# Tuning a nanobody against a bacterial elongation factor

The target is a transcription elongation factor from Pseudomonadota, or possibly one domain of it. The site spans strands, loops and helical stretches, mixing hydrophobic side chains with polar and charged ones.

Target sequence: MSSAFTKEQDDDELRMELPDRPISPHRNLVTPEGFALIEAELARLHKELEAAQAQDDKAAAARAARDFRYWSARRASAEIVRPIPDHEQARFGHRIVIEDESGKRQSFRLVGEDEADPAKGLIPYVAPLAKALLGKSVGDGVEVIHHSARIVEIG

Starting nanobody: EVQLVESGGGLVQPGGSLRLSCAASGFSFNLLSPIGWVRRAPGKGEELVARINYIEDATSYADSVKGRFTISADISKNTAYLQMNSLRVEDTAVYYCARMYWGPGGRTITFDYWGQGTLVTVSS

Structure prediction before any mutation:
């Protein structure tokens, strides 16, 4: 990774180039709405970069350009997965409801990494919790860190 | 209305053990939010000593307590625990059960705590 501004100060010229954001090594599965969000982010960043360049704001331009490179890569690698009507097994894009021994229920939706938002119950499909759910059917048990539950709905 | 009640603290000699408990009410522990323990030693800031992250199916510990402390929880009973073994004088602190939150997009985590905490004193 380039260290032009992150490790050293270049006395000859101020270089406004930021290091690239890490890219996940996993397949980039996305929901249709997740893909739309990627495209919206690219459009936003394109306008942000144009504005920063028009104002000769090199720091803002560098941030916008770095983020644009990230989302460009995510768009390029995106594999759009449309909902599968067969709910016999938990799959990418499905909403899964589990119930523990106390009768407490929780709902999760298995989504792409860039769509993840645990506060909204959106879990990246590559996370261990998601892996514990993938491929299972209603009635199957799930265990994570000694918490046991059973799948009661797949939708 | 949120309450976190810590218990199990006390005076113990170096090398001893204590088990802390945290009963939550006004909210429910769940698989979407991490559960943790924070301590505040005299004259020092906050230290996150242990965390459960159910999404990552993982526990993590501060280097200062790794191998000696074990975090656990019973989500069904809305209770968290911290088993503390091989205690040292530097473990003396008020211990708080932490409520943790994901930042926007699920990329960062923050925490807060509201209980009175439970005092652990390790001395001869």
């Amino acid at each position: 990774m380039s260290s032009a501004f992150t490790k050293e100060q270049d006395d000859d010229e101020l270089r406004m180039e930021l290091p690239d954001r890490p890219i996940s090594p996993h397949r980039n599965l996305v929901t249709p709405e997740g893909f739309a969000l990627i495209e919206a982010e690219l459009a936003r960043l394109h306008k942000e970069l144009e504005a920063a360049q028009a104002q000769d704001d090199k720091a803002a331009a560098a941030r916008a350009a770095r983020d644009f490179r990230y989302w460009s890569a995510r768009r390029a690698s995106a594999e759009i997965v449309r909902p599968i009507p067969d709910h016999e097994q938990a799959r990418f894009g499905h909403r899964i409801v589990i119930e523990d021994e106390s009768g407490k229920r929780q709902s999760f939706r298995l989504v792409g990494e860039d769509e993840a938002d645990p506060a909204k119950g959106l879990i990246p499909y590559v996370a261990p919790l998601a892996k514990a759910l993938l491929g299972k059917s209603v009635g199957d048990g799930v265990e994570v860190i000694h918490h046991s539950a059973r799948i009661v709905e797949i939708g | 209305e949120v309450q976190l009640v810590e218990s199990g603290g006390g005076l113990v000699q170096p090398g001893g053990s204590l088990r802390l408990s945290c009963a939550a009410s006004g909210f429910s522990f769940n698989l979407l939010s991490p559960i943790g323990w924070v301590r505040r030693a005299p004259g020092k800031g906050e230290e996150l000593v242990a965390r459960i992250n159910y999404i990552e199916d993982a526990t993590s510990y501060a280097d200062s307590v790794k191998g000696r402390f074990t975090i656990s929880a019973d989500i069904s009973k809305n209770t968290a625990y911290l088993q503390m073994n091989s205690l040292r004088v530097e473990d003396t602190a008020v211990y708080y059960c932490a409520r943790m939150y994901w930042g926007p997009g699920g990329r960062t985590i923050t925490f807060d705590y509201w209980g009175q905490g439970t005092l652990v004193t390790v001395s001869s």

Numbering runs sequentially along each chain, rather than by an antibody scheme. All structures and binding changes here are computed, not measured.

## Design 1: Arg107 to Tyr

Q: Does changing Arg107 to Tyr in the binder's CDR3 impair binding?

A: Yes, predicted binding is impaired. Arginine forms a salt bridge with target Asp114, despite lying near the target's positive Arg21. Tyrosine finds no lasting partner and the pose shifts, suggesting that the charge is useful.

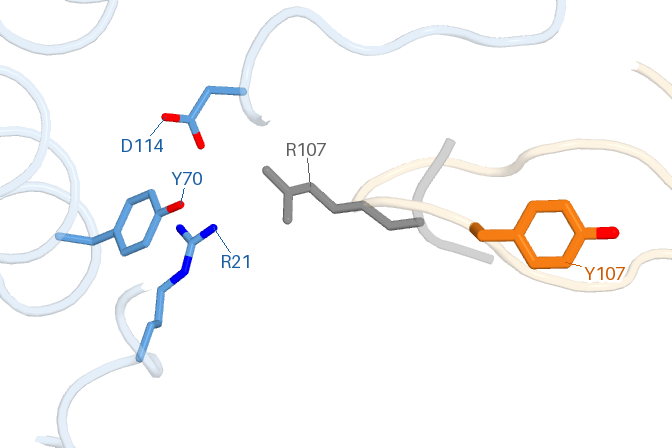
Arg107 (gray) to Tyr (orange), with target Arg21, Tyr70 and Asp114 (blue). The close-ups each come from a single predicted structure, whose polar contacts are dashed; some don't hold up in repeat predictions, and the text doesn't count them.

## Design 2: Leu31 to Trp

Q: What's the likely effect of Leu31 to Trp in CDR1?

A: A large predicted loss in binding. Leucine nestles among target Gln106, Phe108, Leu129, Val144 and His147, with a backbone hydrogen bond to Gln106. With tryptophan the binder cannot be placed reliably, probably because the ring is too bulky.

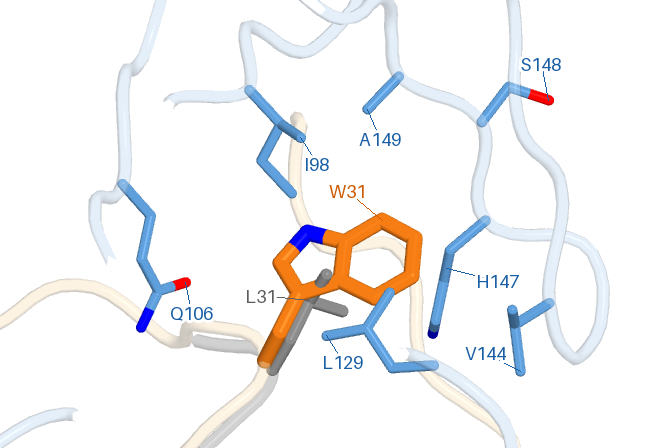
Leu31 to Trp, with target Gln106, Leu129, Val144 and His147.

## Design 3: Tyr101 to Lys

Q: Is Tyr101 to Lys in CDR3 an improvement or a regression over the best design so far?

A: A predicted improvement, and Lys101 is carried forward. Neither residue holds a steady contact with the target, so the contacts leave the gain unexplained.

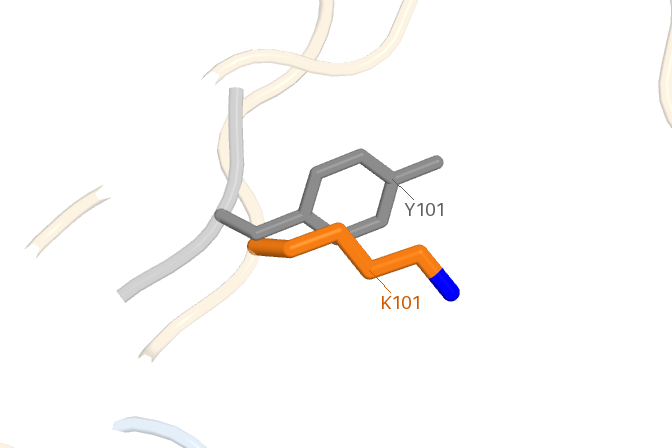
Tyr101 to Lys, with no target residue near enough to draw.

## Design 4: Asp57 to Trp

Q: Does Asp57 to Trp in CDR2 impair binding?

A: Yes, modelled binding weakens. Aspartate hydrogen-bonds to the backbone of target Ile145. Tryptophan instead lies against target Pro128, Leu129, Ala132 and Val144, and the pose moves, perhaps to accommodate its bulk.

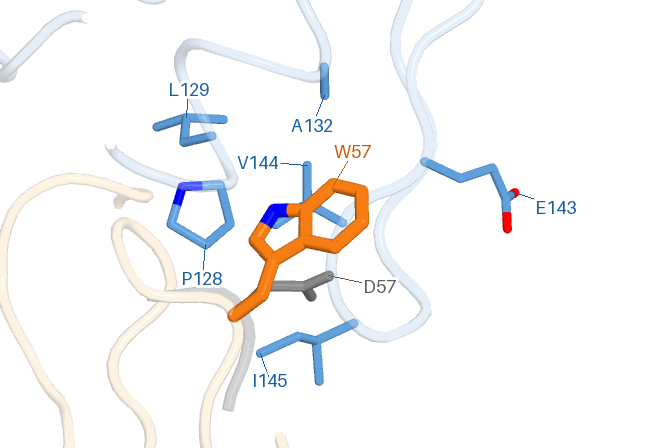
Asp57 to Trp, with target Pro128, Leu129, Ala132, Val144 and Ile145.

## Design 5: Thr110 to Tyr

Q: What's the likely effect of Thr110 to Tyr in CDR3?

A: Binding is expected to drop steeply. Threonine grazes target Ala4, Phe5 and Thr6, while tyrosine has no steady partner. Elsewhere, a backbone hydrogen bond to target Lys104 passes from binder Ile75 to Phe29, and binder Ile52 meets target Ile145. None of this clearly explains so large a loss.

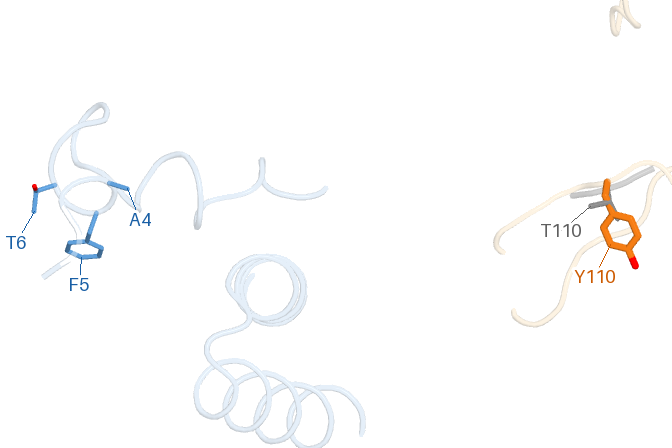
Thr110 to Tyr, with target Ala4, Phe5 and Thr6.

## Design 6: Phe29 to Gln

Q: Is Phe29 to Gln in CDR1 an improvement or a regression?

A: A large predicted regression. Phenylalanine only brushes target Lys104, yet glutamine leaves the binder without a dependable pose. The ring may support CDR1 from within.

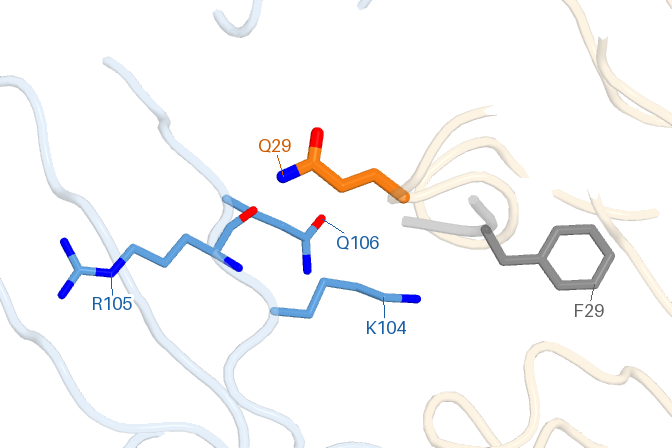
Phe29 to Gln, overlaid on the earlier pose, with target Lys104, Arg105 and Gln106.

## Design 7: Trp102 to Ile

Q: Does Trp102 to Ile in CDR3 impair binding?

A: No, it improves predicted binding, and Ile102 is kept. Tryptophan covers target Pro118 and Ala119, isoleucine just Pro118. As the pose shifts, binder Ile52 reaches target Ile145, binder Lys101 meets target Ala119, and binder Gly105 gains a backbone-to-backbone hydrogen bond with target Ala116. The smaller side chain may let the loop settle closer.

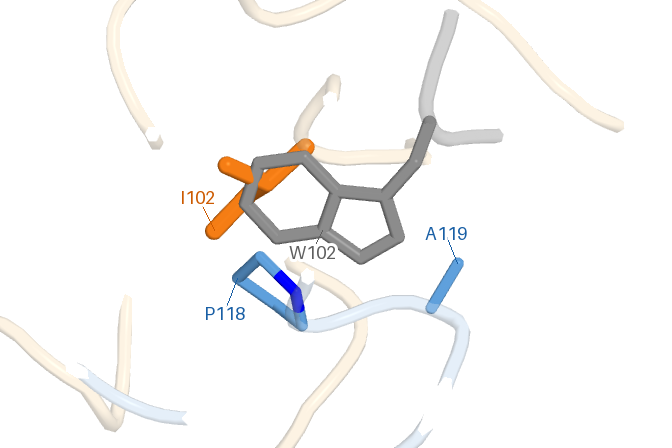
Trp102 to Ile, with target Pro118 and Ala119.

## Design 8: Ser33 to Phe

Q: What's the likely effect of Ser33 to Phe in CDR1?

A: Predicted binding is much weaker. Serine makes no consistent target contact, but with phenylalanine the binder's placement becomes uncertain. A large ring may crowd the neighbouring loops.

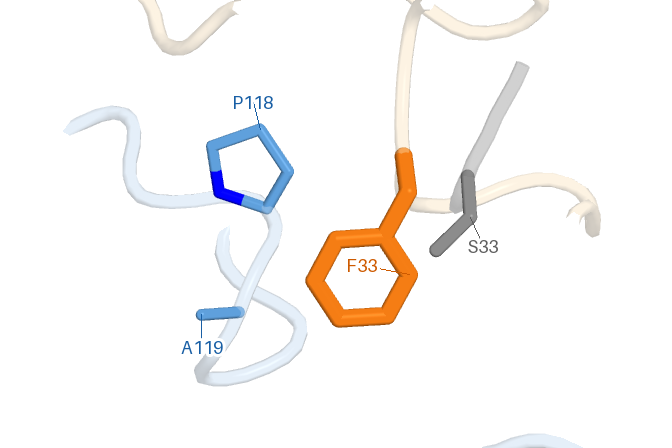
Ser33 to Phe, with target Pro118 and Ala119.

## Design 9: Gly105 to Trp

Q: For binding, is Gly105 to Trp in CDR3 an improvement or a regression?

A: A computed regression. Tryptophan reaches target Trp71 and Asp114 but gives up glycine's backbone hydrogen bond with target Ala116. A new backbone bond between binder Ile102 and target Ala119 apparently cannot compensate, and the loop may need glycine's flexibility.

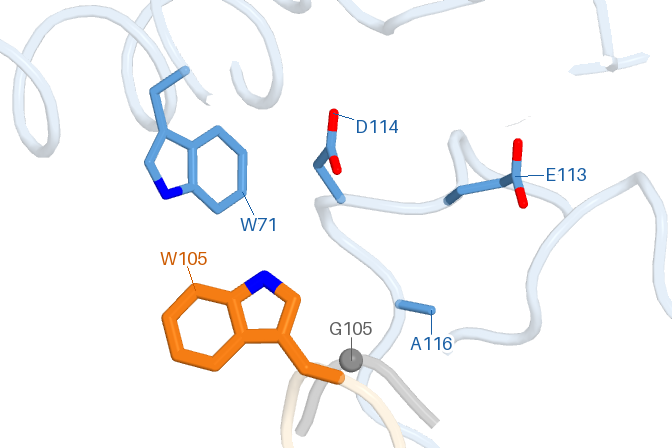
Gly105 to Trp, with target Trp71, Glu113, Asp114 and Ala116.

## Design 10: Glu56 to Val

Q: Does Glu56 to Val in CDR2 impair binding?

A: Yes, predicted binding falls sharply. Glutamate skims target Ala127 and Pro128, valine only Pro128. Target Val144 trades binder Leu31 for Tyr54, binder Lys101 leaves target Ala119, and binder Arg107 approaches the like-charged target Arg21. These indirect changes may contribute, but the cause is unclear.

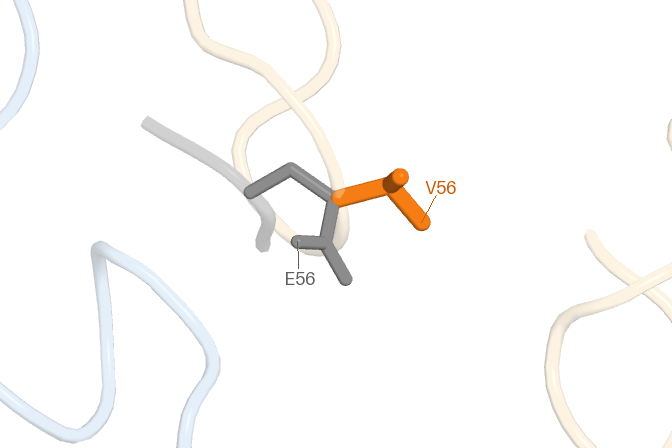
Glu56 to Val, with the old binder overlaid on the new pose and no target residue in range.

## Design 11: Gly103 to Ala

Q: What's the likely effect of Gly103 to Ala in CDR3?

A: A major loss in modelled binding. Both residues make only glancing contact with target Pro118. Again, target Val144 swaps binder Leu31 for Tyr54, and binder Lys101 loses target Ala119. The loop may rely on a backbone shape that favors glycine.

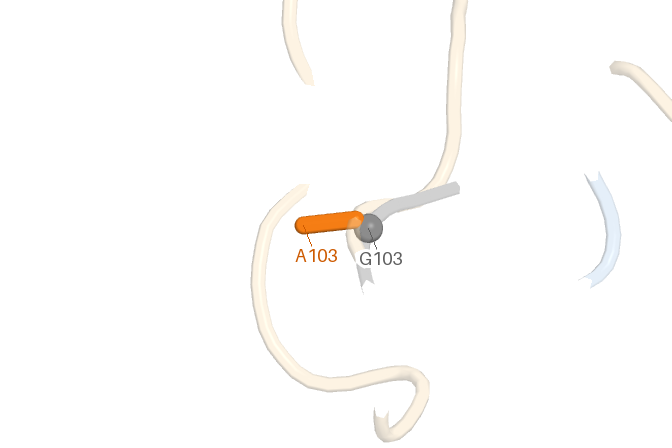
Gly103 to Ala, with no target residue close enough to show.

## Design 12: Asp57 to Ala

Q: Is Asp57 to Ala in CDR2 an improvement or a regression?

A: A predicted improvement, so Ala57 joins Lys101 and Ile102. Alanine keeps aspartate's contact with target Pro128 but loses target Val144 and the hydrogen bond to Ile145. Binder Tyr54 picks up Val144, while binder Arg107 nears target Arg21. Given tryptophan's result, this hydrophobic patch seems to prefer something small and uncharged.

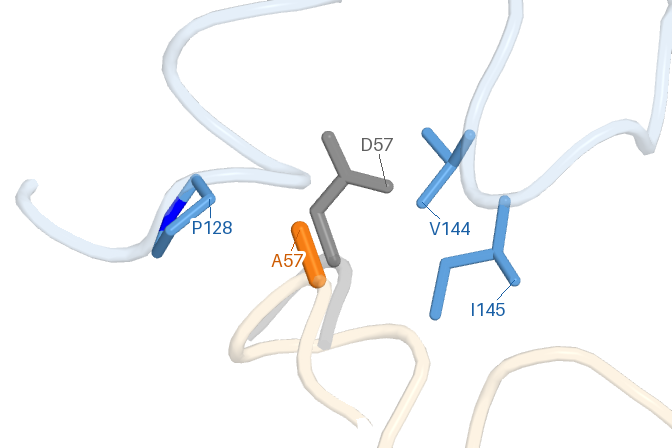
Asp57 to Ala, with target Pro128, Val144 and Ile145.

## Design 13: Ile55 to Val

Q: Does Ile55 to Val in CDR2 impair binding?

A: Yes, binding is expected to weaken. Valine retains the contact with target Ile123 and the backbone hydrogen bond with target Leu129, but loses target Pro118. Isoleucine's extra carbon probably supplies the reach.

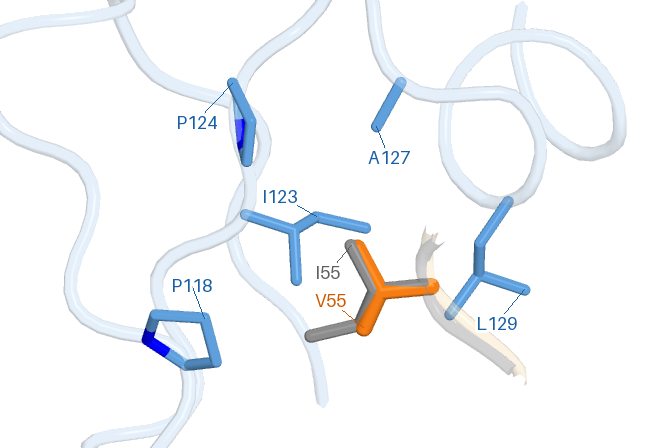
Ile55 to Val, with target Pro118, Ile123 and Leu129.

## Design 14: Phe111 to Ile

Q: What's the likely effect of Phe111 to Ile in CDR3?

A: No real change is predicted, so Phe111 stays. Neither side chain steadily engages the target, which may explain the tolerance.

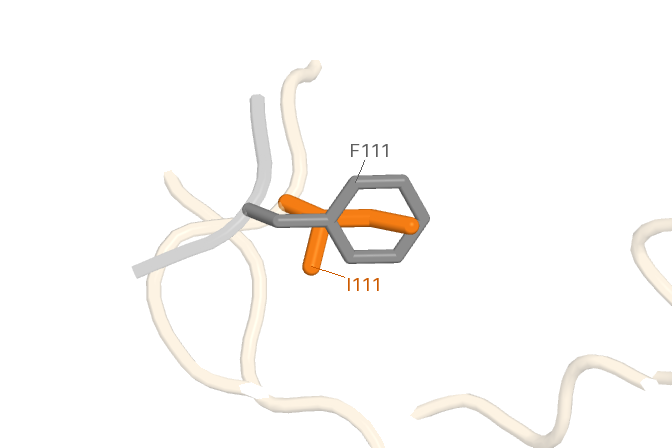
Phe111 to Ile, with no target residue within drawing range.

## Design 15: Ala58 to Leu

Q: Is Ala58 to Leu in CDR2 an improvement or a regression?

A: Neither; predicted binding is on par with the best design so far, and Ala58 stays. Both residues merely graze target Ile145, so the longer side chain seems to add little.

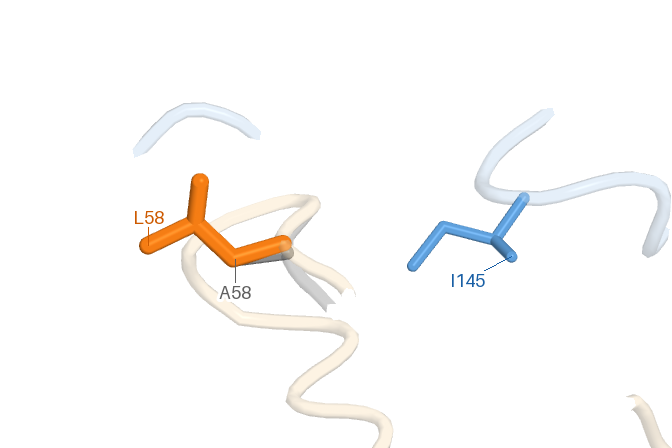
Ala58 to Leu, with target Ile145.

## Design 16: Glu56 to Val

Q: Does Glu56 to Val impair binding now that its CDR2 neighbour is Ala57?

A: No; predicted binding is left about the same, and Glu56 stays. As before, valine keeps a faint contact with target Pro128 and drops Ala127. The parent differs from that of Design 10 only at position 57, so this replacement's cost appears to depend on its neighbour.

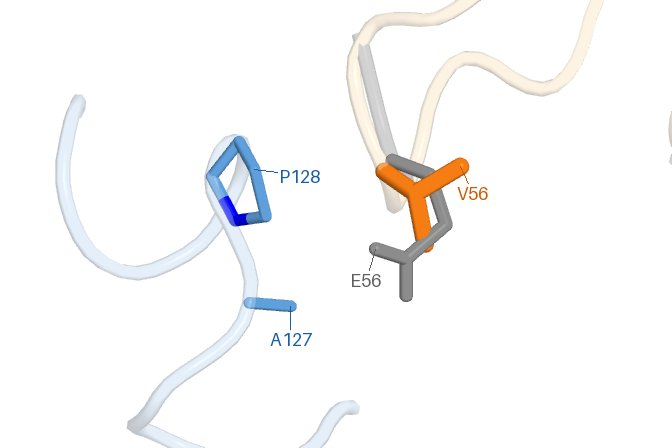
Glu56 to Val, with target Ala127 and Pro128.

## The best design

The best design overall is Design 12, combining Tyr101 to Lys, Trp102 to Ile and Asp57 to Ala. It is predicted to bind far better than the start, with a confidently modelled interface.

Final sequence: EVQLVESGGGLVQPGGSLRLSCAASGFSFNLLSPIGWVRRAPGKGEELVARINYIEAATSYADSVKGRFTISADISKNTAYLQMNSLRVEDTAVYYCARMKIGPGGRTITFDYWGQGTLVTVSS

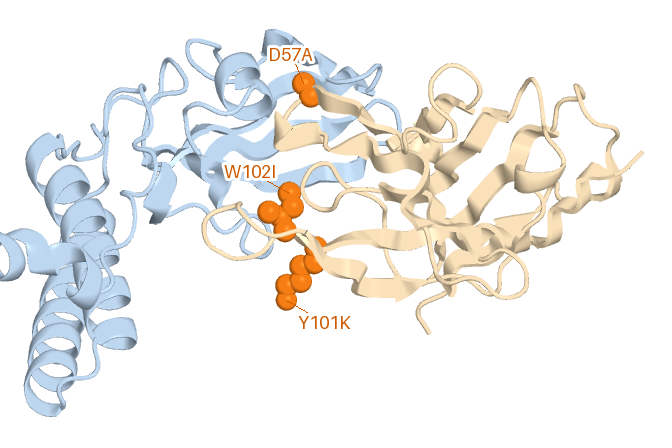
The final complex, with the target pale blue, the binder pale orange and the replaced side chains as orange spheres.

## What this target wants

The predictions favor medium-sized hydrophobic side chains at the heart of the interface. Binder Leu31 sits against target Phe108 and Leu129, while binder Leu32, Ile55 and Ile102 gather around target Pro118. Binder Ile52 and Tyr54 cover target Ile145, and small, uncharged Ala57 suits target Pro128.

Backbone hydrogen bonds tie binder Leu31, Ile55 and Gly105 to target Gln106, Leu129 and Ala116, respectively, and framework Ile75 and Ser76 to target Lys104. Binder Ser76 and Arg107 add hydrogen bonds to target Asp100 and Tyr70.

The predictions also favor keeping binder Phe29, Ser33, Lys101, Gly103 and Thr110, despite their limited contact. They disfavor big aromatics at binder positions 31, 33, 57, 102, 105 and 110, shortening Ile55, and trading Arg107 for tyrosine. Valine at 56 is tolerated beside Ala57 but costly beside Asp57, so each replacement is best judged in the sequence that will carry it.